Biochemist: The target is a TPM domain-containing protein from an unclassified Novosphingobium, possibly a single domain of it: MKFRGFAGLLLGASLLMTLGCKGDADATGAPFAASTEQPSGAPLTLQGRVNDAAGALTSDAEERLTRLSEALERTTGHQLVVVTTPSLGEKTISDYTRELGNRWGIGRKGVNDGIIVLVAPRERGARIEIGKGMTEQLPDTVCSEIMEQEMVPHFRRGDYDGGLEAGVSALIARLH

The starting design is a 78-residue minibinder: SSPSLFGWRGGDEDLTEEEREELLEAALRDAREEAYMEQVRELERILRENPNLSEEERREIEAQIKELRSKARQIEWE

Predicted structure:
């Protein structure tokens, strides 16, 4: 009797889910299978060393950036993650990046050596977030110079591949 | 590879006094950086809207922008 009552309720809920444009099993394989717009409050999920949520990177650039991050971790132990976001929402880029890094736990506990390179193409902003264990090796002036000289010229022309590869390579060069 | 914490946690977790102090200092640093960037935006607006500035005045404003940018780990472009 409980299952029959719940089954009726589940059928009603299933109908609502179907009407609500549920994206689960129905969205697979379609070219316009929505990247359903994420609610503005939904956090990005960690996918790997490169997280191209804005769709700004080619797959070749994602592979190259991943290998750079892997090589850095292998040689130094430092964890570097690249992020493109479709929107900062109502947050400042500093709050957005810090909250992301804290949620994802980038860097080694007690070492505080996490590095996040974030780009927000919509807002035309970028940030290099570092754990406090990195401040001697990556002082603010160095991070600022890398962004201004290596990254922004590419970003101005919409070349996120080139800008992120140049910026990450410059950061890595400072850490060896 | 397993990521580690930066040391900030939302919600009801028990933080040590040292962890709480570190999170406060990070938030204060972020607020200062946003203030520097706001000043950069204003100075850039002045350069854009005043093409008749003397070369010396332009260099002074550009030097201020460079100084303010050097204090931040973020950037914006046009």
């Amino acid at each position: 009797m409980k299952f029959r009552g719940f089954a009726g309720l589940l059928l009603g809920a299933s109908l609502l889910m179907t009407l609500g444009c549920k994206g689960d099993a129905d969205a697979t394989g379609a070219p316009f299978a929505a990247s359903t717009e994420q609610p503005s409050g939904a956090p990005l999920t960690l996918q790997g060393r490169v997280n191209d949520a804005a769709g700004a990177l080619t797959s070749d650039a994602e592979e190259r950036l991943t290998r750079l991050s892997e090589a850095l971790e292998r040689t130094t132990g430092h964890q570097l993650v690249v992020v493109t976001t479709p929107s900062l929402g109502e947050k400042t880029i500093s709050d957005y990046t810090r909250e992301l890094g804290n949620r994802w736990g980038i860097g080694r506990k007690g070492v505080n050596d996490g590095i996040i390179v974030l780009v927000a193409p919509r807002e035309r902003g970028a940030r290099i977030e570092i754990g406090k264990g990195m401040t001697e090796q990556l002082p603010d002036t160095v991070c600022s110079e890398i962004m201004e000289q290596e990254m922004v010229p590419h970003f101005r022309r919409g070349d996120y591949d080139g800008g992120l590869e140049a910026g990450v390579s410059a950061l890595i060069a400072r850490l060896h | 590879s397993s990521p580690s914490l930066f040391g900030w946690r939302g919600g009801d977790e028990d933080l040590t006094e040292e962890e709480r102090e570190e999170l406060l200092e990070a938030a204060l640093r972020d607020a200062r950086e946003e203030a520097y960037m706001e000043q950069v935006r204003e100075l850039e607006r002045i350069l854009r809207e005043n093409p008749n500035l003397s070369e010396e005045e332009r260099r002074e404003i550009e030097a201020q922008i460079k100084e303010l940018r050097s204090k931040a780990r973020q950037i914006e472009w046009e």

Where do they meet?

Structural biologist: All structures and outcomes here are computed predictions, with no experimental check. The binder's first helix lies against target S94, R98, R127 and K132. Its C-terminal segment pairs, backbone to backbone, with the target strand from R124 to I128, and its N-terminal loop reaches target I106.

Biochemist: How would you characterise the effect of D30L, E33Y and E76F on binding?

Structural biologist: Very unfavourable: predicted binding suffers greatly. Binder D30 originally forms salt bridges with target R98 and R127, and binder E33 with R127, while binder E76 grazes target R124 and G125. This candidate cannot be placed reliably. Losing charge pairing may contribute, but the substitutions are not separated.

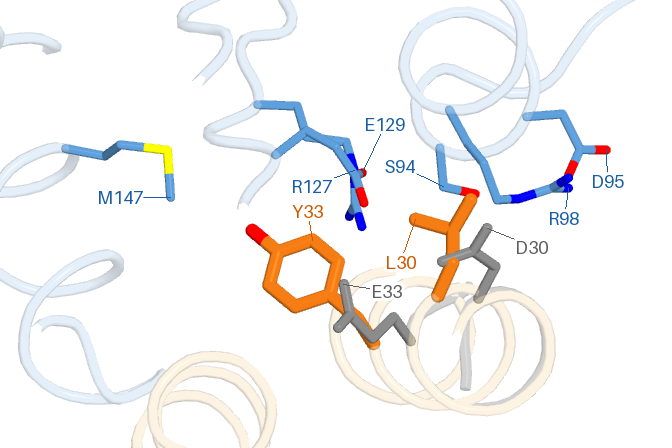
D30L and E33Y laid onto the earlier pose near target R98 and R127, with old side chains grey, new ones orange and target residues blue. The close-ups each come from a single predicted structure, whose polar contacts are dashed; the text follows the consensus of the predictions, so the two can differ.

Biochemist: Is binding better after W8F, or not?

Structural biologist: Better, yes, in the prediction. The loop tryptophan has no stable target contact, and the smaller phenylalanine only brushes target N102, so contacts hardly explain the gain. This becomes the working design, the basis for comparison.

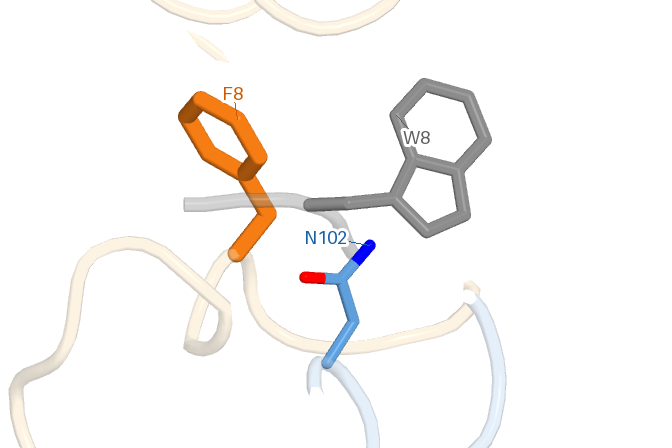
W8F beside target N102.

Biochemist: Should E76R be considered a gain-of-binding variant?

Structural biologist: No, it is predicted to lose binding, so E76 stays. The arginine hydrogen-bonds to the backbone of target E123, but binder Q74 loses its hydrogen bond to target R127. A positive charge may sit poorly beside this arginine-bearing target strand.

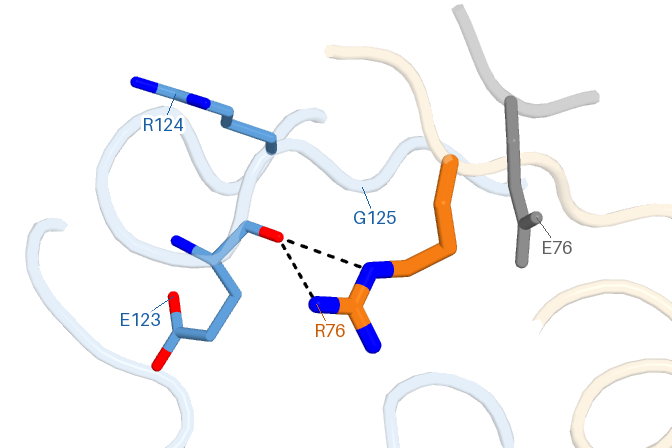
E76R with target E123, R124 and G125.

Biochemist: Does E22D favour or disfavour binding?

Structural biologist: Neither, as modelled. The pose shifts, and the shorter acid in the first helix packs against target K132 while keeping the salt bridge, suggesting that either length serves. The working design retains E22.

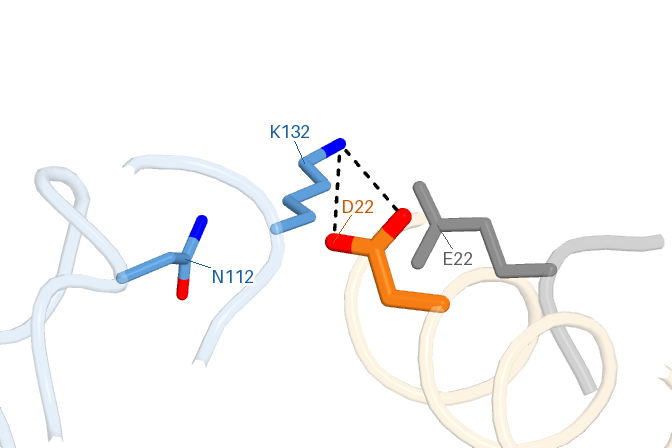
E22D with target N112 and K132.

Biochemist: Are F6V, R69I and E78H likely to strengthen binding?

Structural biologist: No, they are expected to weaken it, and are dropped. In a shifted pose, binder position 6 trades target G101, N102 and E129 for G107 and R108. Binder positions 69 and 78 lose their backbone hydrogen bonds to target S144 and R124, respectively. Any of these changes could be responsible.

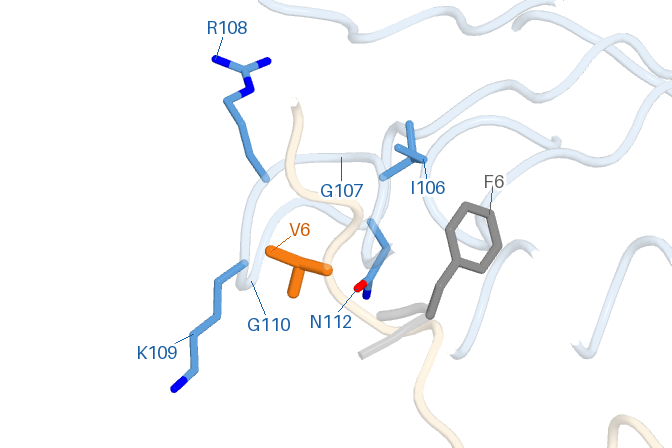
F6V near target G107 and R108, with the old binder laid onto the new pose.

Biochemist: Characterise the effect of A26L, R73Y and E76L.

Structural biologist: Predicted binding suffers severely, and no dependable pose emerges. Binder A26 and E76 make only light contact beforehand. Binder R73, however, pairs with the backbone of target I128 and forms salt bridges with target E129 and D140. Tyrosine lacks that charge, a plausible but unisolated cause. None is kept.

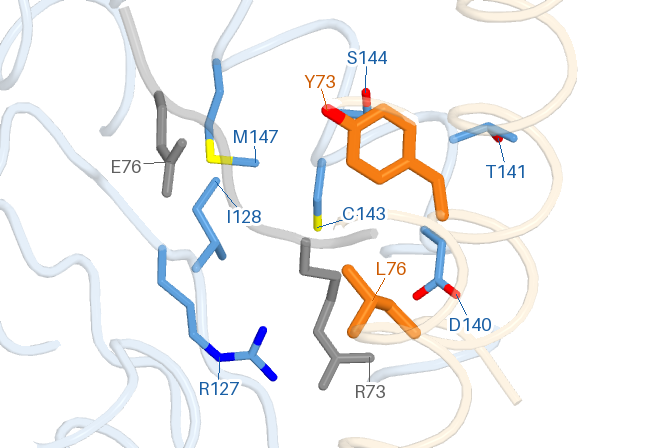
R73Y and E76L laid onto the earlier pose, with target R127, I128 and D140.

Biochemist: Is binding better after L5M and E34N?

Structural biologist: No, it is computed to be far worse, so both are discarded. Binder position 5 loses its faint loop contacts, while N34 still rests against target T92 but lacks the glutamate's hydrogen bond to target S94. The pose shifts, and salt bridges from binder E22 and R73 to target K132 and E129 disappear, so the cost may be spread across the interface.

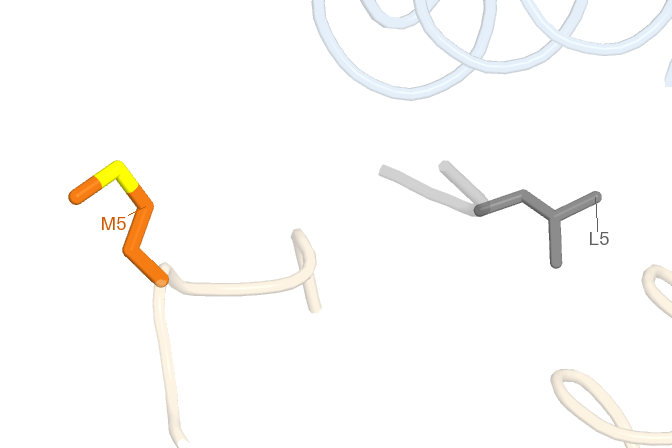
L5M, with the old binder laid onto the new pose.

Biochemist: Do F6G, L23E and A27R make a gain-of-binding variant?

Structural biologist: Yes, this candidate gains predicted binding and becomes the working design. Binder E23 forms a salt bridge with target R98 and a hydrogen bond with target N102, which leucine only skimmed. Binder G6 gives up the phenylalanine's packing, and in the shifted pose binder F8 settles against target I106. These gains may outweigh placing binder R27 near the similarly charged target R98 and losing binder R73's bridge to target E129, but no substitution earns the credit alone.

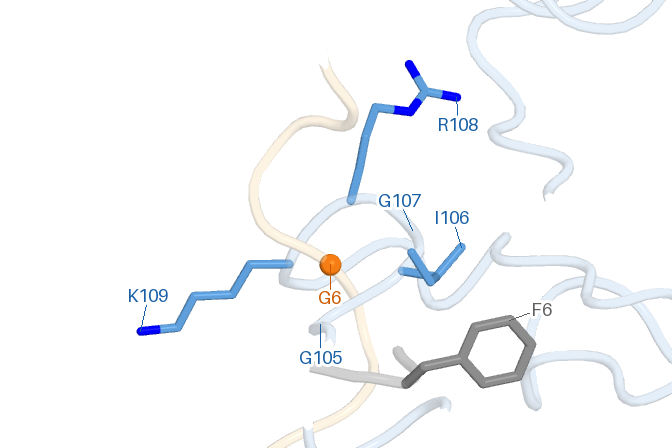
F6G near target G105 to K109, with the old binder laid onto the new pose.

Biochemist: Comment on whether F8L, E19A and I75V favour binding.

Structural biologist: They leave predicted binding about level, and are not adopted. Binder L8 keeps the packing against target I106 and I116, and A19 loses only a glancing contact with target K109. Binder V75 preserves backbone pairing with target A126 and packing against target M147 and V152. Smaller hydrophobic side chains seem tolerable in this combination.

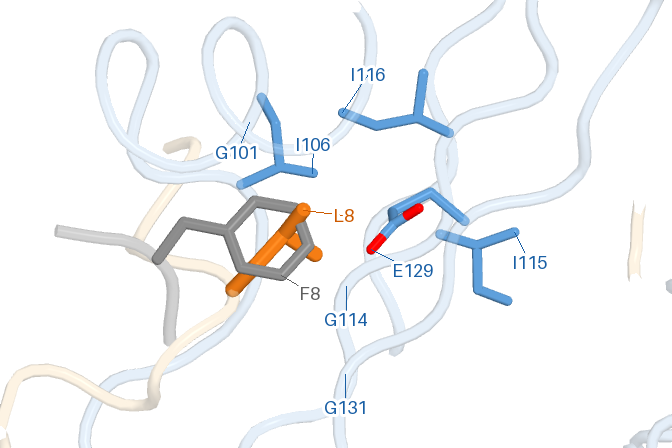
F8L among target G101, I106 and I116.

Biochemist: Are F8Y, E23M and E25T likely to strengthen binding?

Structural biologist: No, they are predicted to weaken it greatly, so the working design stands. Binder M23 lies against target G105 and G107, without the glutamate's bonds to target R98 and N102. With the pose shifted, binder Y8 reaches target L46, Q79 and V81, binder T25 grazes target K132, and binder D30 loses its bridge to target R127. The missing charge or the added hydroxyl could each contribute.

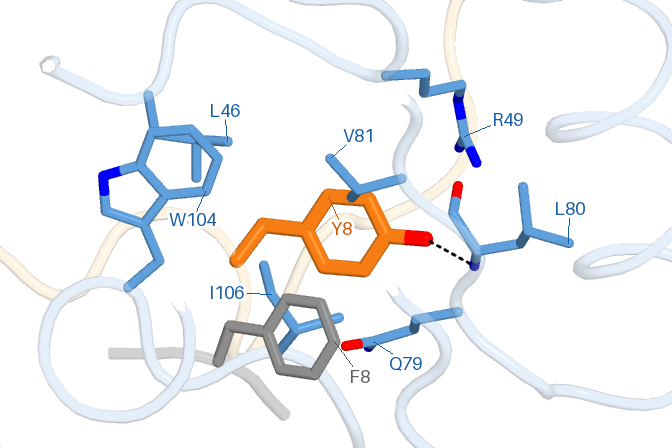
F8Y near target L46, Q79, V81 and I106, with the old binder laid onto the new pose.

Biochemist: What is the effect of F8L with D30S?

Structural biologist: Neutral: modelled binding is essentially unaltered, and neither is kept. The pose shifts, leaving binder L8 just brushing target N102. Binder S30 exchanges the aspartate's salt bridges for hydrogen bonds to target S94 and D95. Relief from repulsion by target D95 and E129 may offset the loss.

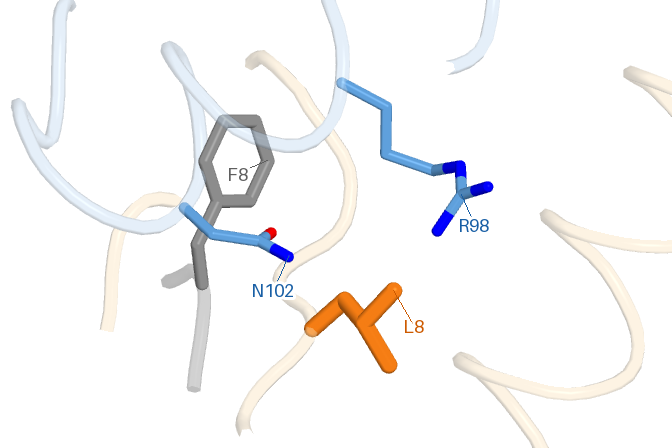
F8L near target R98 and N102, with the old binder laid onto the new pose.

Biochemist: Is binding better after S4G, or not?

Structural biologist: Not better; the prediction is about unchanged, so S4 stays. Glycine loses a marginal contact with target E73. Elsewhere, binder F8 stops packing against target I106 while binder R73 regains a hydrogen bond to the backbone of target I128, perhaps an even trade.

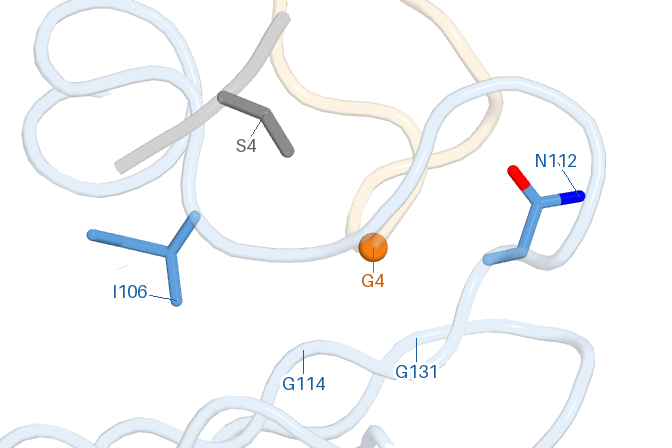
S4G with target I106, N112, G114 and G131, with the old binder laid onto the new pose.

Biochemist: Should E19P with A72M count as a gain-of-binding variant?

Structural biologist: No, it shows a large predicted loss and is set aside. Binder M72 packs against target D140, which alanine only grazed, and P19 loses a light contact with target K109, but the whole pose is different. Proline may disturb the first helix, or methionine's bulk may displace the binder.

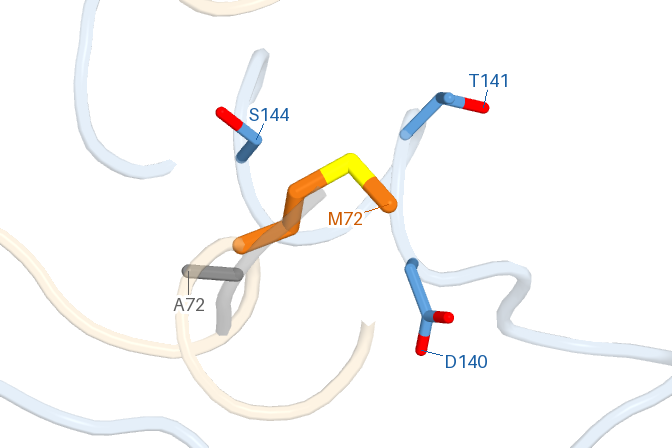
A72M with target D140, T141 and S144.

Biochemist: Do R9N and Q74I favour or disfavour binding?

Structural biologist: They favour it in the prediction, and both join the working design. Binder I74 loses glutamine's hydrogen bond to target R127 but still packs against target I93 and R127; its branched, nonpolar side chain may suit a strand. Binder N9 makes a backbone hydrogen bond to target N102, where arginine only skirted target N102, R103 and K109. Binder E34 also engages target S94 more fully. The substitutions' shares are unknown.

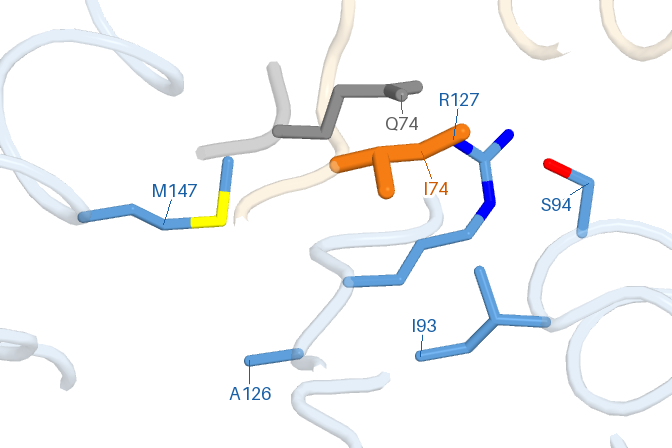
Q74I with target I93, S94 and R127.

Biochemist: Are I61V, E76Y and W77R likely to strengthen binding?

Structural biologist: No, predicted binding is far weaker, with no trustworthy pose, and none is retained. Binder I61 has no lasting target contact and E76 very little, whereas binder W77 nestles against target R124 to A126, V152, F155 and R156. Arginine there would bring positive charge into a nonpolar patch flanked by arginines, though the other substitutions may also matter.

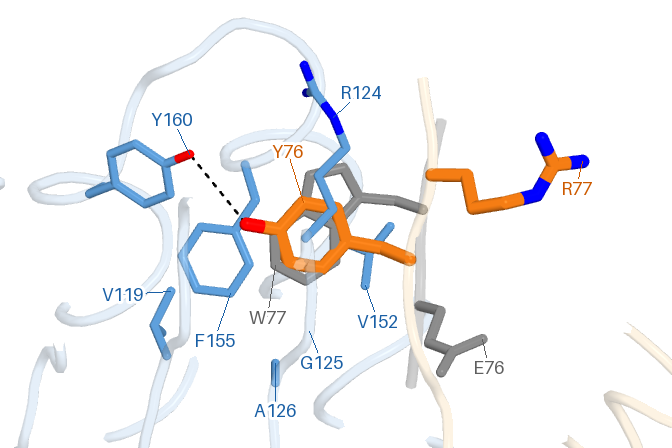
W77R and E76Y with target R124, A126, V152 and F155.

Biochemist: Which design comes out best overall?

Structural biologist: The one carrying F6G, W8F, R9N, L23E, A27R and Q74I. Its interface is confidently modelled, and it is predicted to bind far better than the start: SSPSLGGFNGGDEDLTEEEREEELEARLRDAREEAYMEQVRELERILRENPNLSEEERREIEAQIKELRSKARIIEWE

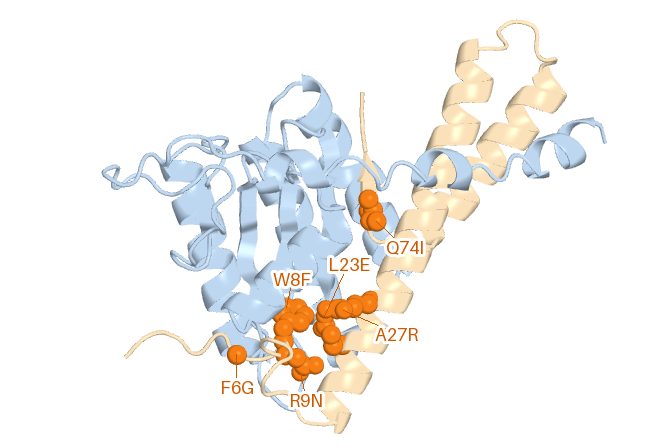
The final complex, with the target pale blue, the binder pale orange and side chains that differ from the start as orange spheres.

Biochemist: What does this target want from a binder?

Structural biologist: The predictions favour a segment that pairs with target R124 to I128. Along it, binder R73 offers positive charge to target D140, hydrophobic residues at 74 and 75 cover target I93, M147 and V152, and W77 lays a large aromatic against target F155.

On the first helix, they favour acids at binder 22, 23 and 33 facing target K132, R98 and R127, and a hydrogen-bonding glutamate at 34 for target S94. Binder position 30 tolerates serine, at least alongside F8L. In the binder's loop, phenylalanine is preferred to tryptophan at 8, where it ends up packed around target I116 and I130.

They argue against arginine at binder 76. More tentatively, because these substitutions come in groups, they discourage replacing binder R73 or W77, putting proline at 19, or swapping the helix's target-facing acids for hydrophobic residues.